# Minibinder replacements at the surface of hemophore HasA

The target is the hemophore HasA from Serratia marcescens.

Target sequence: MAFSVNYDSSFGGYSIHDYLGQWASTFGDVNHTNGNVTDANSGGFYGGSLSGSQYAISSTANQVTAFVAGGNLTYTLFNEPAHTLYGQLDSLSFGDGLSGGDTSPYSIQVPDVSFGGLNLSSLQAQGHDGVVHQVVYGLMSGDTGALETALNGILDDYGLSVNSTFDQVAAATAVGVQHADSPELLAA

Starting binder sequence: MTKEELEILEKFIKKLESIKTAKDAIKYMDEAHEKYKDNPNLKETSEKISVEHLKENYKNFEIQ

Here is the predicted structure of the unmutated complex.
């Protein structure tokens, strides 16, 4: 599936980098380093106990800010390399209000931004060095760096980066045009 | 499985039942996994118990 972005029009002028930074600041992290938190479990799989077509998490800081990772994801508990999330990551959705996950797939009630066609994959043997682990666990830890690196790898083919706006990315991906005059591209 | 091994697993189960968060439960499971990795009966059975405990008590857990 081809790479795509979907976003509420209010974010059209945001860079991907600025949106993800804002999201991460509001989300906090699973180590409870930002704001007041509860002991509540804030994430899980749909379709299995340690695997599924989705893994989703709500913020422990505010119980509203969330992401949903979609694809074919597996988590190791004891098999080495332990505590590894691996498999296929196709989509990431961001917004407010996580619902579902028991008898129906996870969904975000107020969607802000989604990326589709990421086509990222990791093998179990890669452990915590795998891109799928780094992206998803990074987001849970309030760190968007691995996702931004992966997005830059994709966006480079369009002459864009995470410093491009959602409007610029949507325009380029709709027509497949690469832009050599991007400030980030020229600084490289 | 020996009587000693069964007693170890009974204590493991009782400890897991006393733990209140997925994070602390997984930490204890990891300690047990390392301790029992060279005993096939304890390793296999404690891992099965651990997965069932997470499934029953922490469906929406944070991956570690």
């Amino acid at each position: 599936m081809a790479f795509s972005v979907n976003y509420d029009s209010s974010f059209g002028g945001y860079s991907i980098h600025d949106y993800l930074g804002q999201w991460a600041s509001t989300f906090g992290d699973v180590n409870h380093t930002n704001g007041n938190v509860t002991d509540a479990n804030s994430g899980g799989f749909y379709g299995g106990s340690l695997s599924g077509s989705q893994y989703a998490i709500s913020s422990t800081a505010n119980q509203v800010t969330a992401f949903v990772a979609g694809g074919n994801l597996t988590y190791t508990l004891f098999n080495e390399p332990a505590h590894t999330l691996y498999g296929q990551l196709d989509s990431l959705s961001f917004g407010d209000g996580l619902s579902g996950g028991d008898t129906s797939p996870y969904s975000i009630q107020v969607p802000d931004v989604s990326f589709g066609g990421l086509n990222l994959s990791s093998l179990q043997a890669q452990g915590h060095d795998g891109v799928v682990h780094q992206v998803v666990y990074g987001l849970m830890s309030g760190d968007t760096g691995a996702l931004e690196t992966a997005l830059n790898g994709i966006l480079d083919d369009y002459g864009l980066s995470v410093n491009s706006t959602f409007d610029q990315v949507a325009a380029a991906t709709a027509v497949g045009v690469q832009h050599a005059d991007s400030p980030e591209l020229l600084a490289a | 499985m020996t009587k000693e091994e069964l007693e170890i697993l009974e204590k493991f189960i009782k400890k897991l039942e006393s733990i209140k968060t997925a994070k602390d439960a997984i930490k204890y499971m990891d300690e047990a996994h390392e301790k029992y990795k060279d005993n096939p009966n304890l390793k296999e059975t404690s891992e099965k118990i651990s997965v069932e405990h997470l499934k029953e008590n922490y469906k929406n857990f944070e991956i570690q």

Every structure and every effect on binding described here is computed, not measured in an experiment.

## The binder's C-terminal loop and helix 3

The first mutant combines Y58→H and N60→Y. Binder Y58 has no lasting contact with the target, while N60 rests on target G43, pairs backbones with it and hydrogen-bonds to target Y106. Predicted binding after both replacements: essentially unchanged. H58 makes no steady contact either. Y60 lies against target G43, G101, D102 and Y106 and bonds to the backbone of G101 and D102, apparently an even trade. The starting design remains the incumbent, the best so far and the parent of the next mutant.

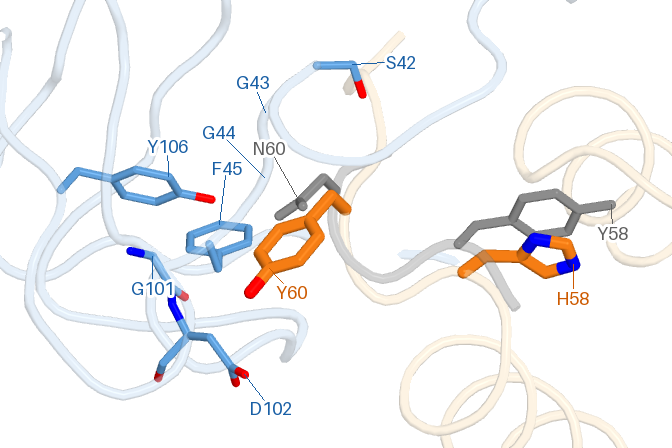
Binder N60→Y and Y58→H with target G43, G101, D102 and Y106; old side chains are gray, new ones orange and target residues blue. Dashes in these pictures mark polar contacts in a single prediction; only those that persist from model to model count as bonds in the text.

N60→G removes the side chain that reaches target Y106. The binder is expected to hold the target about as tightly as the incumbent does. G60 only grazes target G43 and I57, but new contacts elsewhere, including binder D30 on target F78, may compensate.

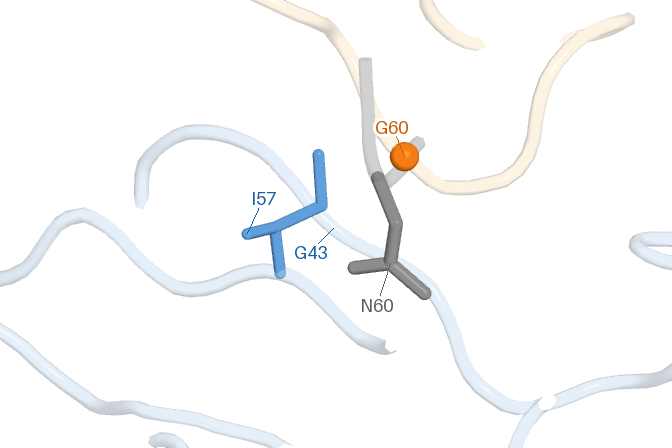
N60→G with target G43 and I57, the old binder overlaid on the new pose.

L54→D and Q64→T come together. In helix 3, binder L54 leans on target L77; the terminal Q64 touches target H83 and bonds through its backbone to target Y75. This mutant falls far short of the incumbent in predicted binding. No reliable pose emerges, so there are no new contacts to read. A carboxylate beside a leucine is plausibly costly, but either replacement could be responsible.

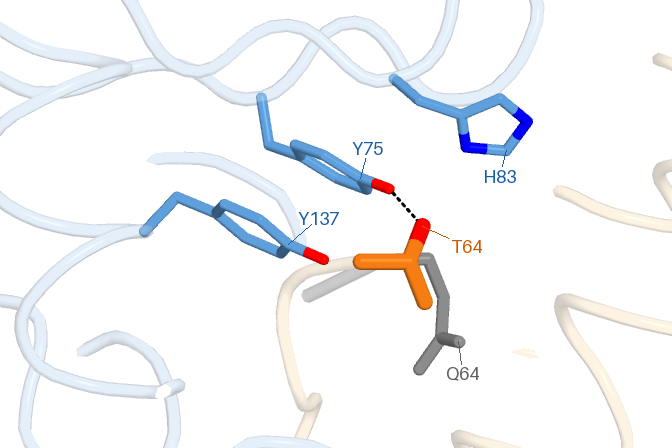
Q64→T with target Y75, H83 and Y137.

N60→K puts a long, positive side chain where asparagine meets target G43 and Y106. Modelled binding after the replacement: greatly improved. K60 forms a salt bridge with target D102 and lies against Y106. The pose shifts, and binder F61 gives up contacts with target Y55 and Y75. Reaching the acidic side chain of D102 may explain part of the gain, and the new pose may also contribute. This mutant becomes the incumbent.

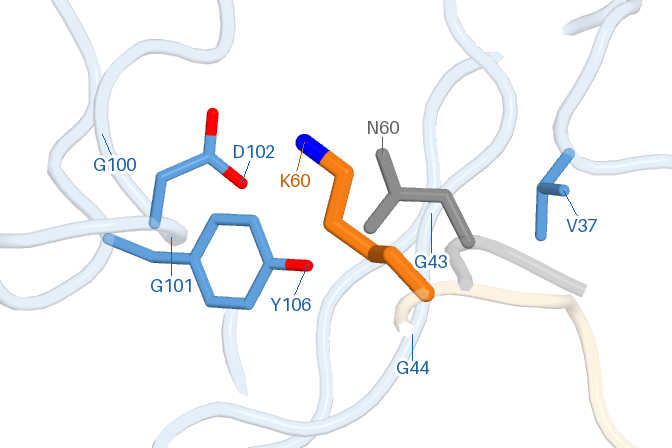
N60→K with target G43, D102 and Y106.

## Around target F78 and D102

H33→K alters a helix 2 residue that sits against target F78. The predicted grip on the target is about as tight as the incumbent's. K33 keeps that contact and adds a salt bridge to target E80, while binder K59 takes over from K60 as the partner of target D102. Binder E62 loses target H32, so gains and losses may cancel. The replacement is not kept.

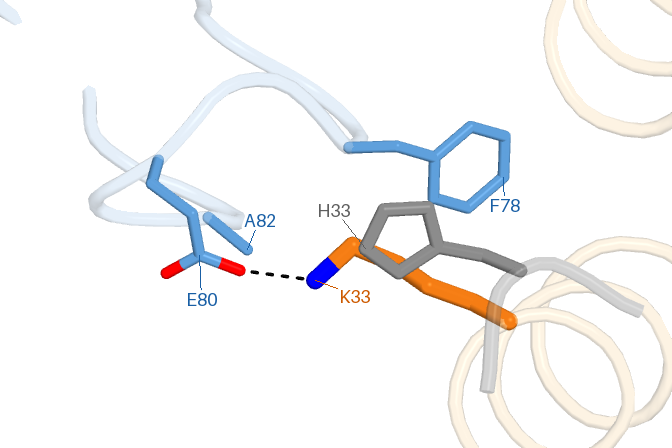
H33→K with target F78, E80 and A82.

K60→H exchanges the lysine that engages target D102 and Y106 for an imidazole ring. This binder matches the incumbent in computed binding. H60 hydrogen-bonds to both of those residues and to the backbone of target G101, and binder K59 forms a salt bridge with D102. There seems to be more than one way to satisfy this acidic loop. K60 stays.

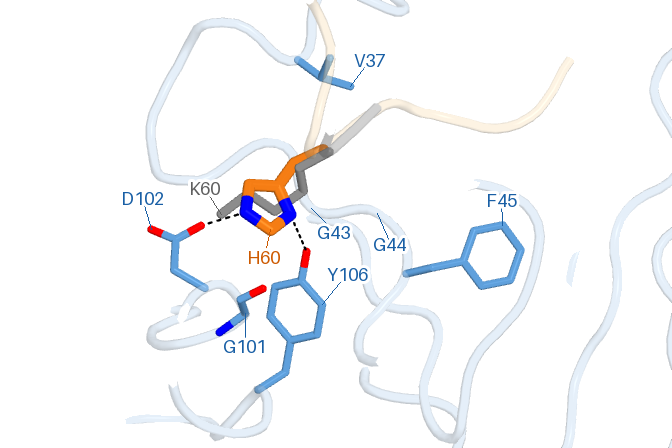
K60→H with target G43, G101, D102 and Y106.

## The binder's tail and helical face

Q64→H changes the last residue, whose backbone bonds to target Y75. Predicted binding after this replacement: sharply reduced. H64 keeps that bond, but binder D30 no longer rests on target H83, and the links from binder K60 to target D102 and from binder E62 to target H32 break. A rigid ring at the terminus may unsettle the surrounding interface.

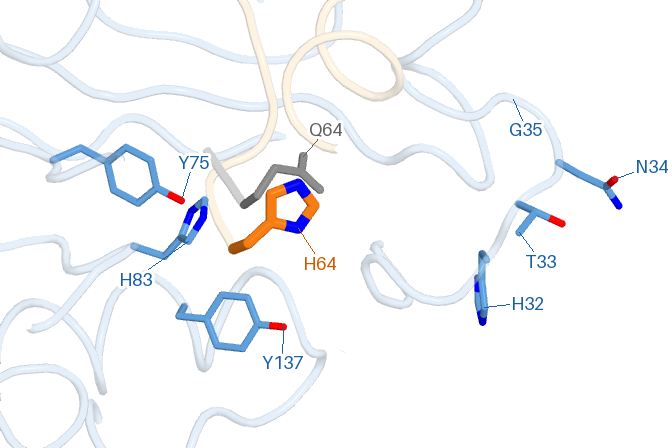
Q64→H with target H32, Y75, H83 and Y137.

E62→I replaces a glutamate that hydrogen-bonds to target H32 and touches both H32 and I57. The binder is predicted to hold on more loosely than the incumbent does. I62 contacts target G43 and I57, the pose moves, and binder E47 leaves target F78. A bulky, branched hydrophobe may be hard to fit into this stretch of the tail.

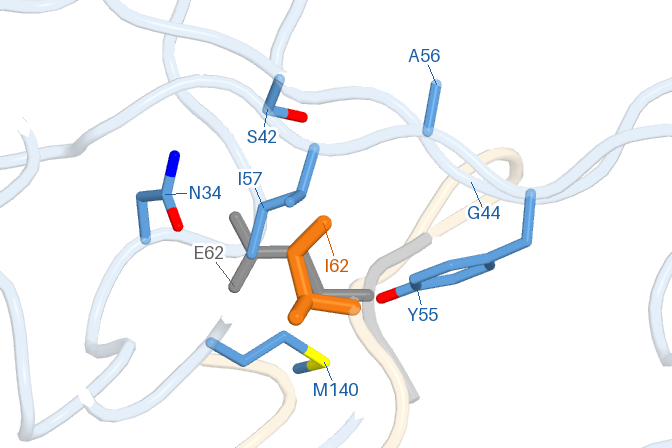
E62→I with target S42, Y55, I57 and M140.

K23→Y changes a helix 2 lysine lying along target N34 and G35. The mutant slightly underperforms the incumbent in modelled binding. Y23 touches target T33 instead, and the salt bridge to target D102 passes from binder K60 to K59. A flexible lysine may suit this polar loop a little better than a ring does.

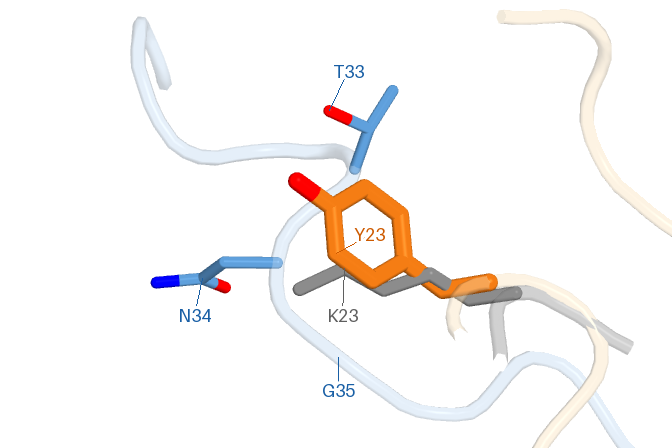
K23→Y with target T33, N34 and G35.

H33→F and E47→M make two binder residues that touch target F78 more hydrophobic. Computed binding after the pair: about the same. Both new side chains still meet F78, so the extra nonpolar surface brings no evident net benefit, and neither is kept. Binder K60 loses its salt bridge to target D102 here, which suggests that this bridge is dispensable or can be compensated.

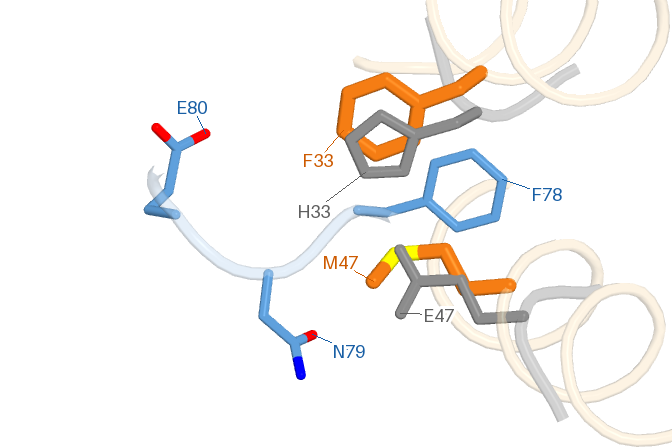
E47→M and H33→F with target F78, N79 and E80.

E47→T shortens a side chain on target F78, while K60→N returns the partner of target D102 and Y106 to asparagine. The expected hold on the target is far looser than the incumbent's. T47 still reaches F78, but in a shifted pose N60 turns to target V37, D39, S42 and G43. Binder F61 loses target L50, and binder I63 loses target F45. Undoing N60→K is a likely cause, given its effect alone, though T47 may contribute.

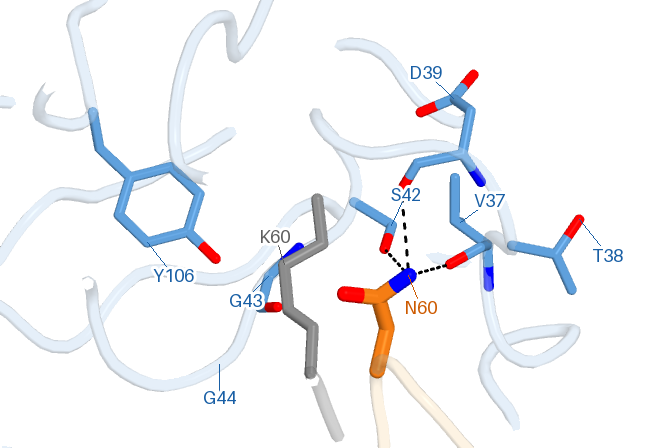
K60→N with target V37, D39, S42, G43 and Y106.

Q64→D places an acid at the terminus, where the glutamine's backbone bonds to target Y75. This binder trails the incumbent by a wide margin in predicted binding. D64 hydrogen-bonds to target Y75, H83 and Y137, yet binder K60 loses its bridge to target D102 and binder E62 leaves target H32. The new bonds may not repay those losses and the cost of stripping water from a carboxylate.

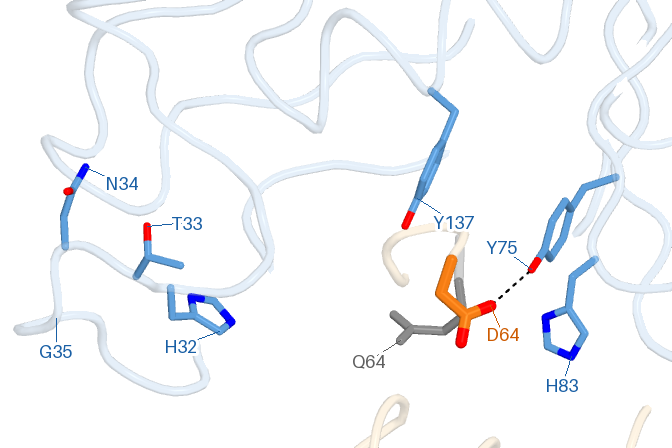
Q64→D with target H32, Y75, H83 and Y137.

E62→F and Q64→I replace the glutamate on target H32 and I57 and the glutamine bonded to target Y75. Modelled binding with both: greatly reduced. F62 meets target T33, N34 and G43, and I64 meets target V30, T33 and Y137. The pose changes, parting binder I63 from target F45 and binder E47 from target F78. The more hydrophobic tail may pull the binder out of position, but the two effects cannot be separated.

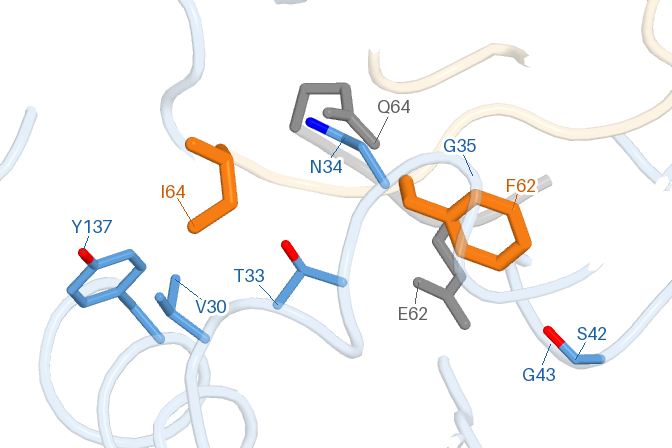
E62→F and Q64→I with target V30, T33, N34, G43 and Y137.

A22→T adds a hydroxyl at a helix 2 position with no persistent target contact. The binder is predicted to grip less tightly than the incumbent does. T22 gains a hydrogen bond to target D39, while binder E62 loses target H32. These contacts do not clearly explain the decline. The incumbent still carries only N60→K.

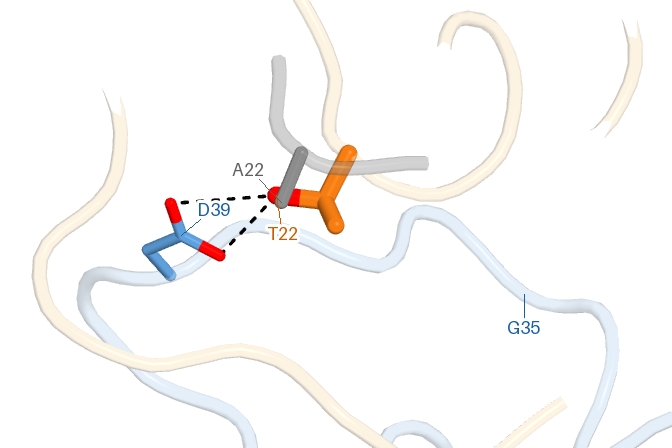
A22→T with target G35 and D39.

## Around target Y55, I57 and L77

E62→A trims the glutamate on target H32 and I57 to a methyl group. This mutant outperforms the incumbent in computed binding. A62 touches target V37, and binder V51 gains a contact with target F78. The bond to H32 is evidently not essential, and a small residue may let the tail settle where isoleucine does not. The new incumbent carries N60→K and E62→A.

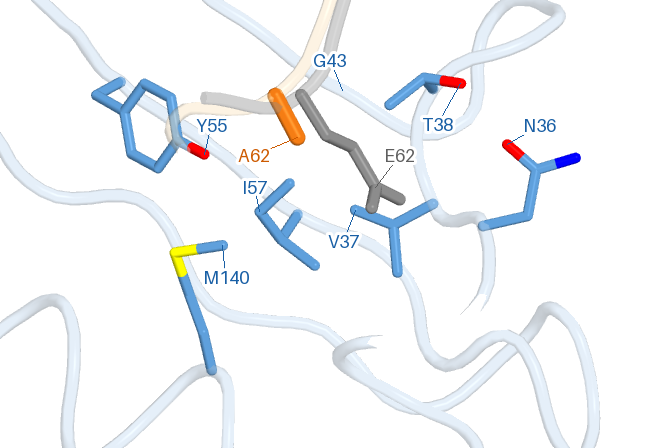
E62→A with target V37, G43, Y55 and I57.

I63→W enlarges a residue nestled among target F45, Y55, Y75, L85, Y137 and M140, with its backbone bonded to Y55. Predicted binding after the replacement: much reduced. W63 retains most of these neighbors, reaches target H133 and V136 and hydrogen-bonds to Y75, but it loses F45 and the binder shifts. The indole is probably too large to occupy the pocket as isoleucine does.

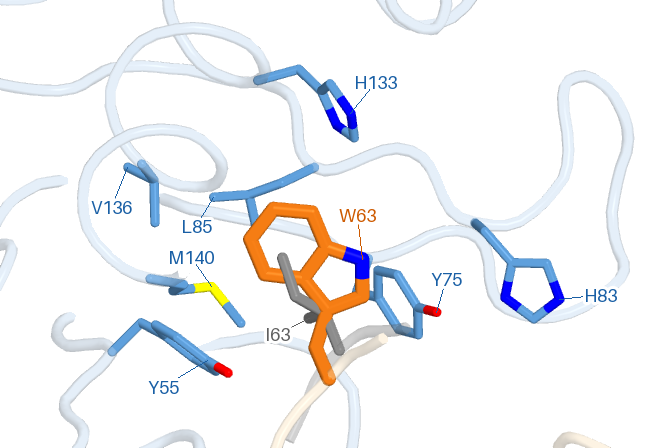
I63→W with target Y55, Y75, L85, H133, V136 and M140.

V51→T changes a helix 3 valine on target F78, and A62→E restores glutamate where alanine touches target V37. The binder is expected to hold the target more tightly than the incumbent does. T51 rests on target L77. E62 touches target I57 and now hydrogen-bonds to the side chain and backbone of target S42, rather than to H32. Since alanine beats glutamate when V51 is present, threonine probably supplies the gain or changes what suits position 62. Both replacements are kept.

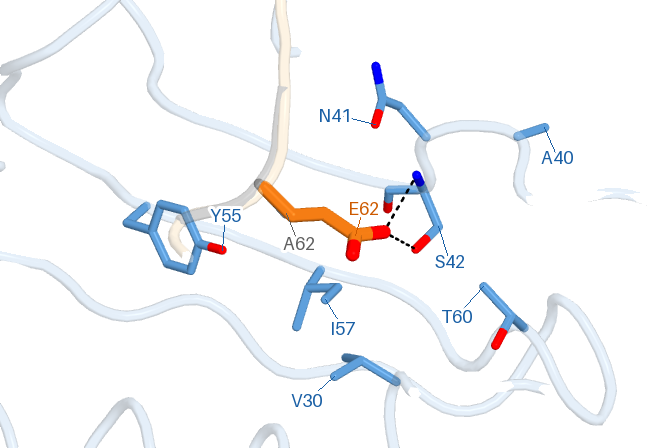
A62→E with target N41, S42, Y55 and I57.

## The whole interface

That last mutant is the best design overall, with predicted binding far above the starting design's and a confidently modelled interface. Its net changes are V51→T and N60→K.

Final binder sequence: MTKEELEILEKFIKKLESIKTAKDAIKYMDEAHEKYKDNPNLKETSEKISTEHLKENYKKFEIQ

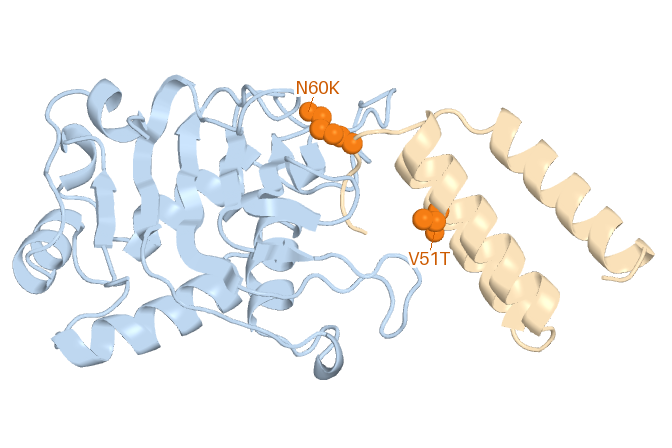
The final complex, with the target pale blue, the binder pale orange and side chains that differ from the start as orange spheres.

The predictions favor a binder that covers target L77 and F78 with two helices and sets its tail into a largely aromatic pocket. Binder M29, H33, E47, S50 and L54 surround F78, T51 and L54 cover L77, and D30 bonds to target H83. Threonine is favored at 51, at least alongside E62. Making 33 and 47 more hydrophobic together brings no gain, and leucine is the safer choice at 54, although its replacement is never tested alone.

In the binder's tail, F61 lies on target L50, and the pocket lined by target F45, Y55, Y75, L85, Y137 and M140 strongly prefers isoleucine to tryptophan at 63. Position 60 does best with lysine or histidine, both able to bond to the side chain of target D102. Position 62 accepts alanine or glutamate, and glutamine is preferred at 64.

The predictions argue against bulky hydrophobes at 62, histidine or aspartate at 64, threonine at 22 and, mildly, tyrosine at 23. Added contacts alone are a poor guide here, since several mutants gain bonds locally while predicted binding falls.